Scientist: What surface does the binder cover on this target, a DUF2255 family protein from Sediminitomix flava?

Colleague: Mostly loops, with parts of helices and a strand, where tryptophans and isoleucines lie among charged residues and histidines. All structures and outcomes here come from computation, and no affinity is measured.

Scientist: The target sequence is MIFPLSILMGEFSYAQQNKIHSIADQDYVDLINCINATPITTIRQGDTHPFIDMWMVVVDDRIFSRSWLGDPKGWYYKFLEDKKGAIQCGDKFYQIEGIIPDDLDAINEKINTAYIQKYGDGDHPEIAKQMIEAERMARTLELKVIATRP

The starting design, a 67-residue minibinder, is MKKFKESELETSYEALNALSKFARKKGQGALKFEIQEIIAAGLENQTPEQRKKLKKILKEYNKEAAQ

A model of the two together, with the target as the first chain:
Amino acid sequence: MIFPLSILMGEFSYAQQNKIHSIADQDYVDLINCINATPITTIRQGDTHPFIDMWMVVVDDRIFSRSWLGDPKGWYYKFLEDKKGAIQCGDKFYQIEGIIPDDLDAINEKINTAYIQKYGDGDHPEIAKQMIEAERMARTLELKVIATRP
Amino acid sequence: MKKFKESELETSYEALNALSKFARKKGQGALKFEIQEIIAAGLENQTPEQRKKLKKILKEYNKEAAQ
């Protein structure tokens, strides 16, 4: 389905309009369901390292991940330098762009709730509690899906 | 379980991924996440402190692999 540009052409940049999902609606629904059902998914920034295990949560059909450690050379800061990457859930791969959400202050508490709901009773409840501390909240990335099967 | 040599800590993504999964299994969530960040940052960028942690968990991993 193609959205009419006239609805989106006010004073908004096309970068803000990229929050509209560009893959087939069913493929995106399948991804969301997979992330919600799977404790560990994987992510890669660019193509310079293998996919790594990563916690992901879904809020309002948007996908988020936080960097627990904050390694200056790690995945979070690499995405800030070059937003292209990929995620894997199950046997499917998705091209993504990792960005800082425009509404981070407004959505942080929903993301906090999602981390605790998904991981609070899992293998590492202490890490789930740490993911909602201010330092980790400041390292929140939104994973915007561009295409399937990169 | 496949055993790994200490030299593979600086050269093998397979070794680090196995140690990350092992850390998760042992309830060491901080170490699991740190190993994943080491992989993303590049194996040559390990600090001496990180290398020491990796050597310690490798010994535990290899001990279980022998059982």

How does it sit?

Colleague: The binder's helix 3 makes most of the contact, running from the target's W68 and W55 to I52, W75 and K73. Helix 2 reaches the target's P50, I40 and D123.

Scientist: The first mutant is Y13W/G27I/E37R. How does it fare?

Colleague: Predicted binding is far weaker, with no reliable pose. Originally, Y13 in helix 2 rests on the target's P50, loop residue G27 grazes its H124, and E37 in helix 3 hydrogen-bonds to its S67 and W75. Arginine might seem suited to the target's nearby D71, but cannot accept hydrogen bonds as glutamate does. No single edit can be blamed.

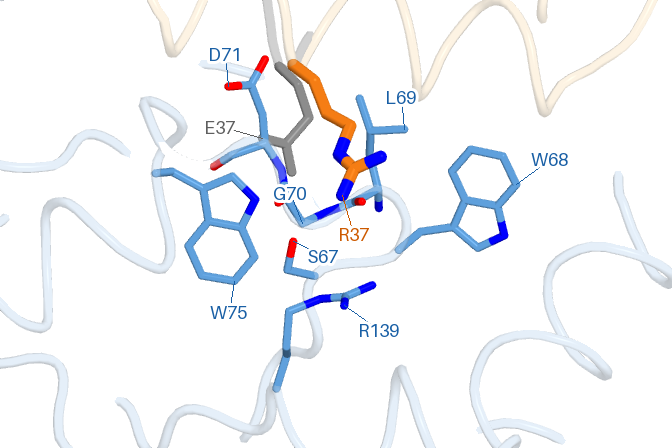
E37R laid onto the starting pose near the target's S67, D71 and W75, with the old side chain gray, the new one orange and target residues blue. The close-ups each come from a single predicted structure, whose polar contacts are dashed; the discussion ignores those that don't recur across predictions.

Scientist: And G29F/Q36V/E37F, all in helix 3?

Colleague: Predicted affinity falls sharply, and the placement is uncertain. G29 originally skims the target's H124 and I127, while Q36 hydrogen-bonds to the backbone of its D53. Neither valine at 36 nor phenylalanine at 37 can form the old side-chain hydrogen bonds, though their effects are not separable here.

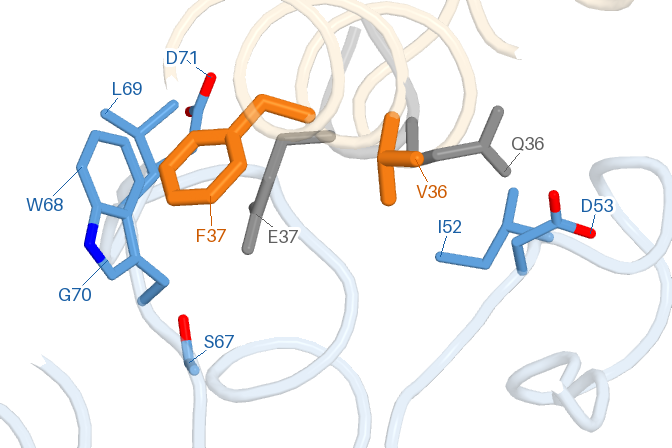
Q36V and E37F laid onto the starting pose near the target's I52, D53, S67 and L69.

Scientist: What about N17F, in helix 2?

Colleague: It underperforms the start in silico. The asparagine has no lasting target contact, and the ring gains one with the target's P50. Elsewhere, the binder's Q50 bonds to the target's D71, while the binder's A40 leaves H49. These shifts do not clearly explain the result.

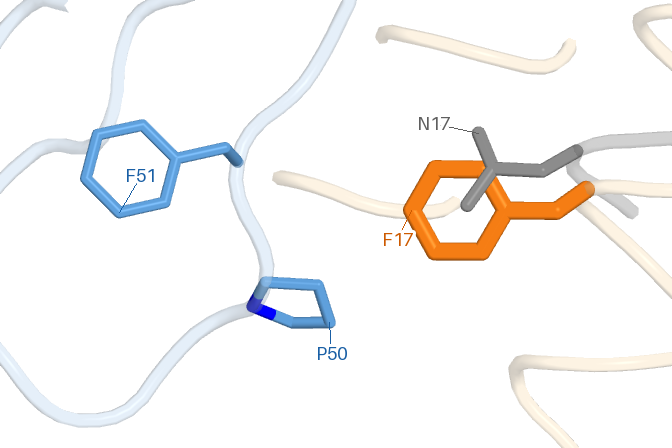
N17F beside the target's P50 and F51.

Scientist: And N17F/R24Y/F33M?

Colleague: Predicted binding is stronger, making this the current lead. In helix 2, F17 again meets the target's P50, and Y24 trades arginine's salt bridge with the target's D123 for packing against D123 and H124. It still touches I40, and its backbone bonds to H124. In helix 3, M33 keeps the target's W55 and W68 but gives up I127 and M131. Since N17F alone does worse, the gain probably involves one or both of the other edits.

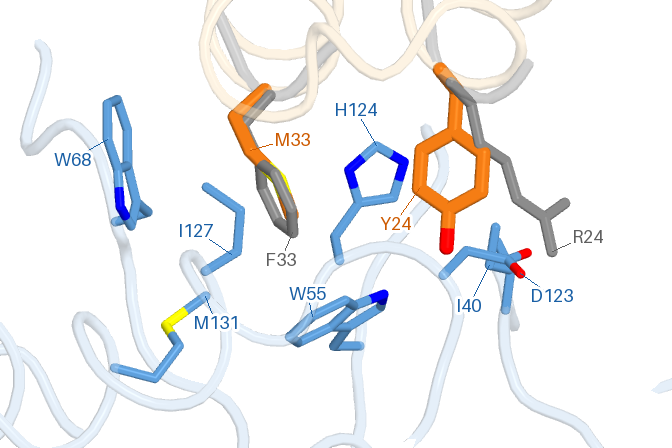
R24Y and F33M among the target's I40, W55, W68, D123 and H124.

Scientist: What does Q36L do to that lead?

Colleague: Predicted affinity drops steeply, leaving no dependable pose. Glutamine lies against the target's I52 and bonds to the backbone of D53. Leucine could supply greasy contact but no side-chain hydrogen bond, suggesting that the amide matters.

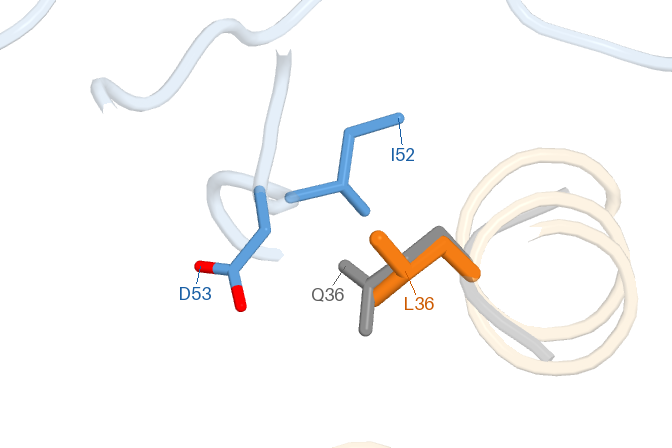
Q36L laid onto the lead's pose beside the target's I52 and D53.

Scientist: Next door, E37A?

Colleague: It underperforms heavily in silico and cannot be placed with confidence. Alanine removes the like charge near the target's D71, but also the group that bonds to S67 and W75. Those bonds appear to outweigh any repulsion.

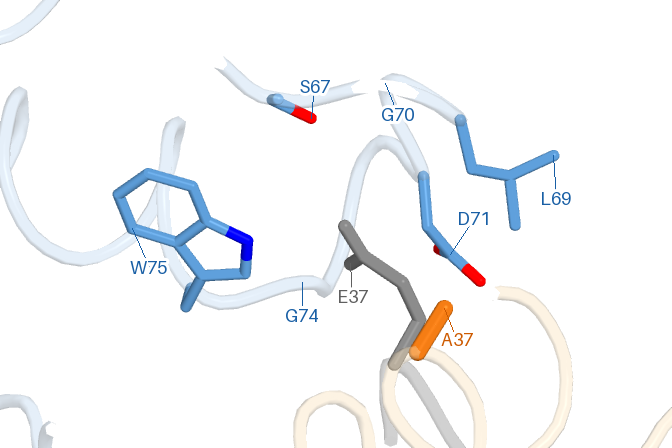
E37A laid onto the lead's pose near the target's S67, L69, D71 and W75.

Scientist: How about Y24G?

Colleague: Predicted binding is weaker. Tyrosine covers the target's I40, D123 and H124, whereas glycine only brushes H124. The binder's K32 also loses its salt bridge to the target's D53, and new bonds from the binder's E37 to the target backbone evidently do not compensate. The ring probably fills useful space.

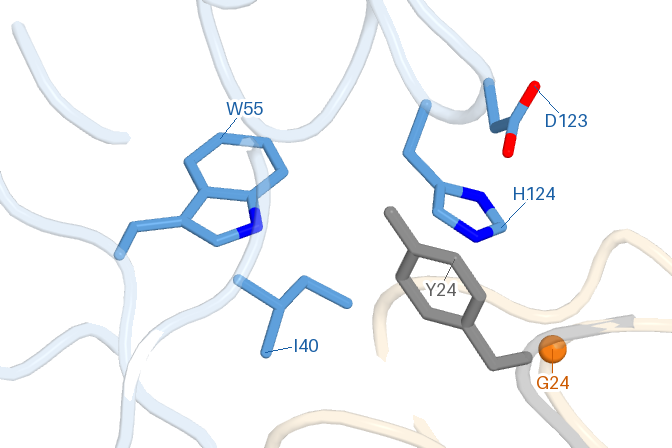
Y24G near the target's I40, W55, D123 and H124.

Scientist: What happens with F17H/Y24N/A30V?

Colleague: Predicted affinity falls a long way. H17 swaps contact with the target's P50 for a bond to the backbone of F51. N24 bonds to the target's H124 but abandons I40 and D123. V30, in helix 3, touches the target's W68 as alanine does, while the binder's M33 loses W55. Lost packing may outweigh the new hydrogen bonds, but no edit is isolated.

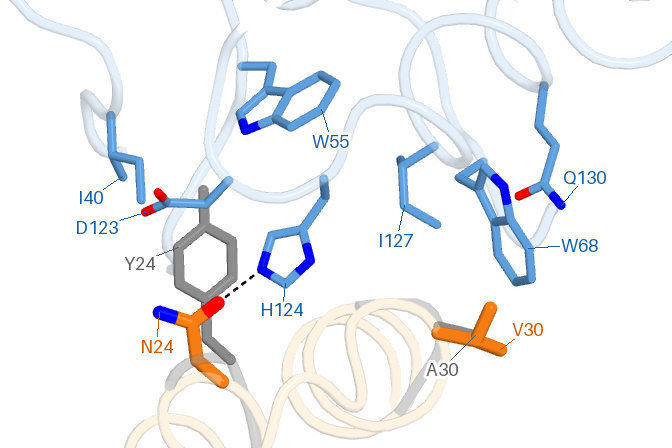
Y24N and A30V near the target's I40, W68, D123 and H124.

Scientist: And Q36E?

Colleague: Predicted binding is much weaker, and no trustworthy pose emerges. Glutamate has nearly glutamine's shape, but cannot donate a side-chain hydrogen bond and brings negative charge toward the target's D53. A missing donor would fit valine and leucine here too.

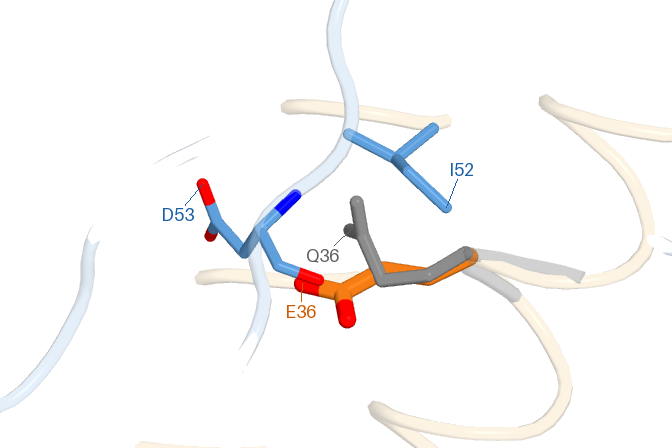
Q36E laid onto the lead's pose beside the target's I52 and D53.

Scientist: Further along helix 3, A40R?

Colleague: It underperforms by a wide margin in silico, with its position unresolved. Alanine nestles among the target's H49, I52 and W75, and its backbone bonds to K78. There is probably too little room for arginine.

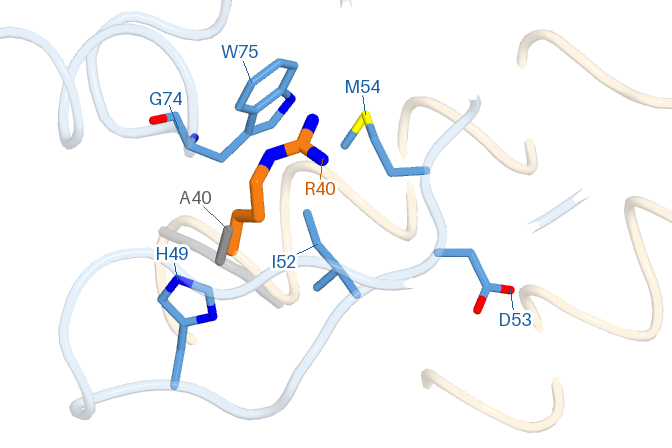
A40R laid onto the lead's pose among the target's H49, I52 and W75.

Scientist: What does Y24F give?

Colleague: A fall in predicted affinity. Without the hydroxyl, the ring still meets the target's H124 but loses I40 and D123, and the backbone bond to H124 goes too. The hydroxyl may help seat the ring, so aromatic bulk alone seems insufficient.

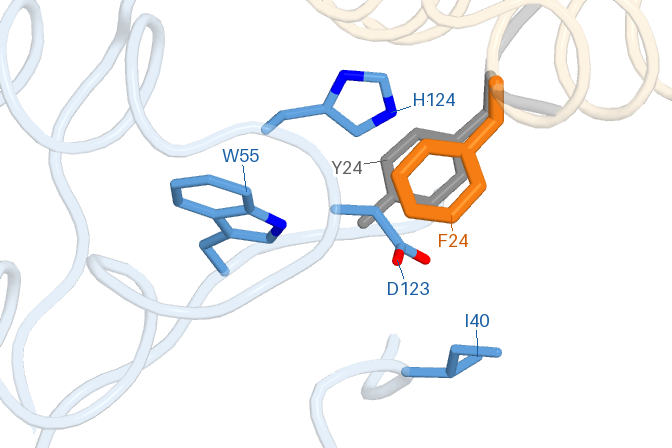
Y24F near the target's I40, W55, D123 and H124.

Scientist: And A30R?

Colleague: Predicted binding weakens, although arginine keeps alanine's contact with the target's W68 and adds I127. The contacts do not explain it, but a long, charged chain may be costly to hold against this hydrophobic patch.

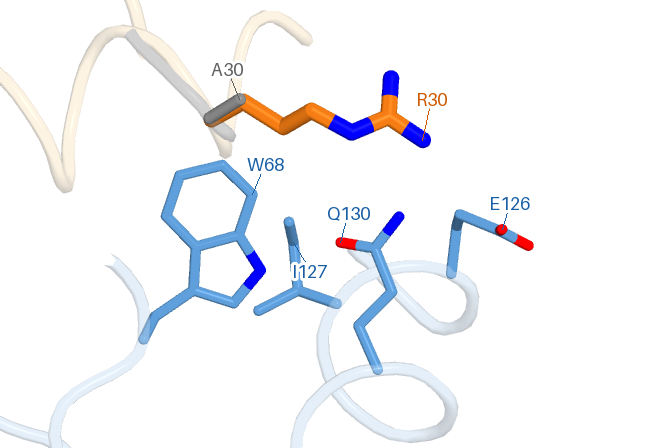
A30R near the target's W68, E126 and I127.

Scientist: In the loop before helix 3, G27N?

Colleague: That mutant underperforms the current lead in silico. Glycine grazes the target's H124 and E126, and asparagine grazes D123 and H124, gaining nothing firm. Perhaps the loop benefits from glycine's backbone freedom.

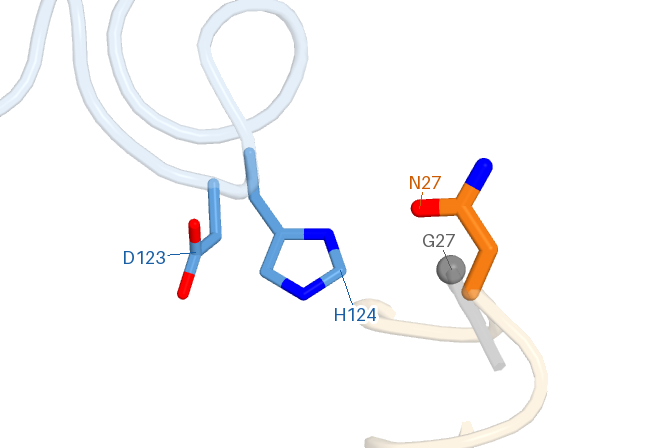
G27N near the target's D123 and H124.

Scientist: What about Y13F?

Colleague: Predicted affinity plunges, and the pose becomes unreliable. Tyrosine rests on the target's P50, which phenylalanine should also manage. The hydroxyl seems important, though the contacts do not reveal why.

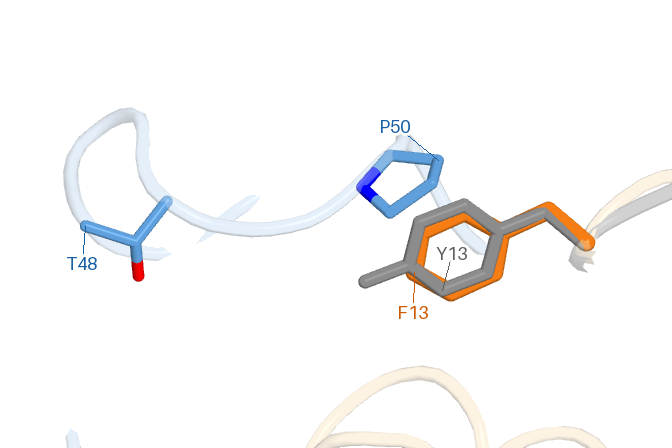
Y13F laid onto the lead's pose near the target's T48 and P50.

Scientist: And F17N, restoring the starting residue?

Colleague: It outperforms the current lead in silico and replaces it. Position 17 loses the target's P50, but the binder's G29 backbone now bonds to the target's H124, M33 reaches M131, and N45 bonds to K73. Removing the ring may let the binder settle better. Asparagine beats phenylalanine in both backgrounds, and the lead now carries just R24Y/F33M.

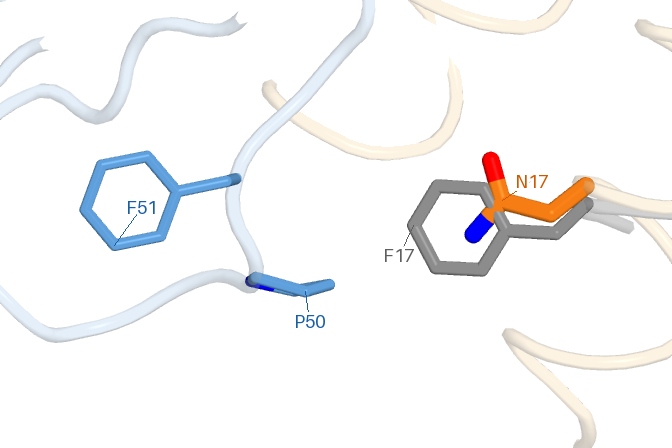
F17N near the target's P50 and F51.

Scientist: Near the binder's N-terminus, K3I?

Colleague: Predicted binding is weaker. Neither side chain at this loop position holds any lasting contact with the target, though the binder's M33 loses the target's M131. Any effect is presumably indirect, and its cause is unclear.

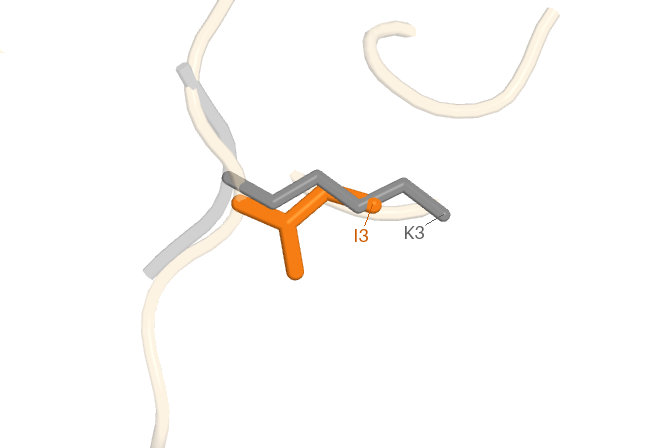
K3I, with no target residue close enough to draw.

Scientist: And K32A, in helix 3?

Colleague: Predicted affinity rises, so the edit is carried forward. Lysine touches the target's I40 and forms a salt bridge with D53, and alanine does neither. Instead, the binder's K21 pairs with D53, its Y24 hydrogen-bonds to the target's W55, and its E37 meets W68, although helix 3 loses some packing against P50 and H49. Trimming the lysine may free its neighbors to make better contacts.

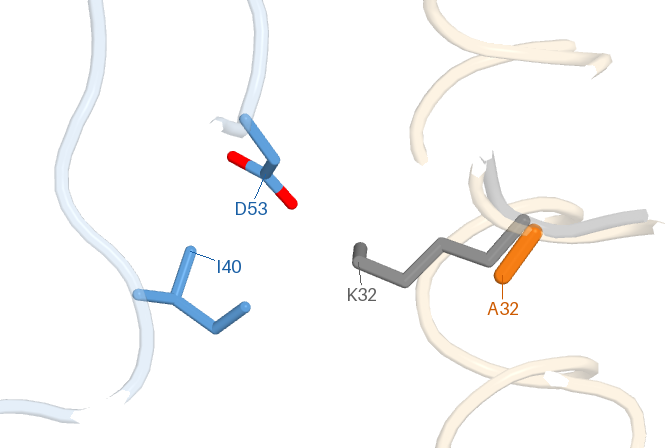
K32A near the target's I40 and D53.

Scientist: Which design is best overall?

Colleague: The one carrying R24Y/K32A/F33M. Its predicted binding is far stronger than the start's, and its modelled interface is confident.

Its sequence is MKKFKESELETSYEALNALSKFAYKKGQGALAMEIQEIIAAGLENQTPEQRKKLKKILKEYNKEAAQ

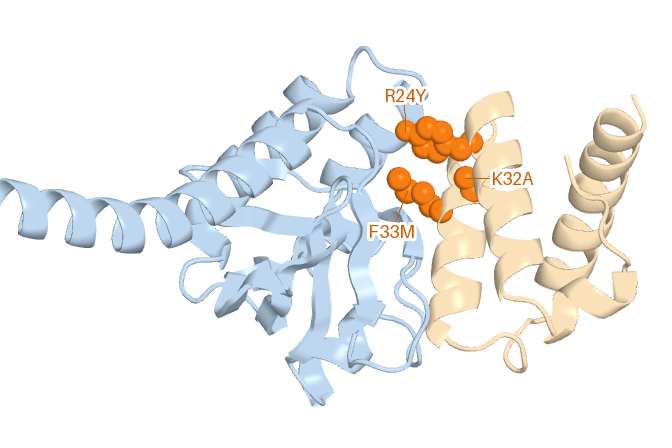
The final complex, with the target pale blue, the binder pale orange and side chains that differ from the start as orange spheres.

Scientist: So what does this target want from a binder?

Colleague: The predictions favor specific polar groups and a close fit along helix 3. The binder's Q36 offers an amide to the backbone of the target's D53. Its E37 bonds to the target's S67 and the backbone from W68 to G70 in the final model. Its A40 stays small against the target's I52 and W75.

They also favor tyrosines on helix 2, with Y13 against the target's P50 and Y24 among its I40, W55 and H124. Phenylalanine replaces neither. The binder's M33 covers the target's W55, W68, I127 and M131, though its benefit is never separated from that of R24Y. Alanine suits binder position 32, with K21 supplying the salt bridge to the target's D53, and the favored design retains K3, N17, G27 and A30.

The predictions argue against stripping the polar groups from binder positions 13, 24, 36 and 37, making 36 acidic, or putting arginine at 30 or 40. They also warn against adding bulk merely to gain a contact, as phenylalanine does at 17.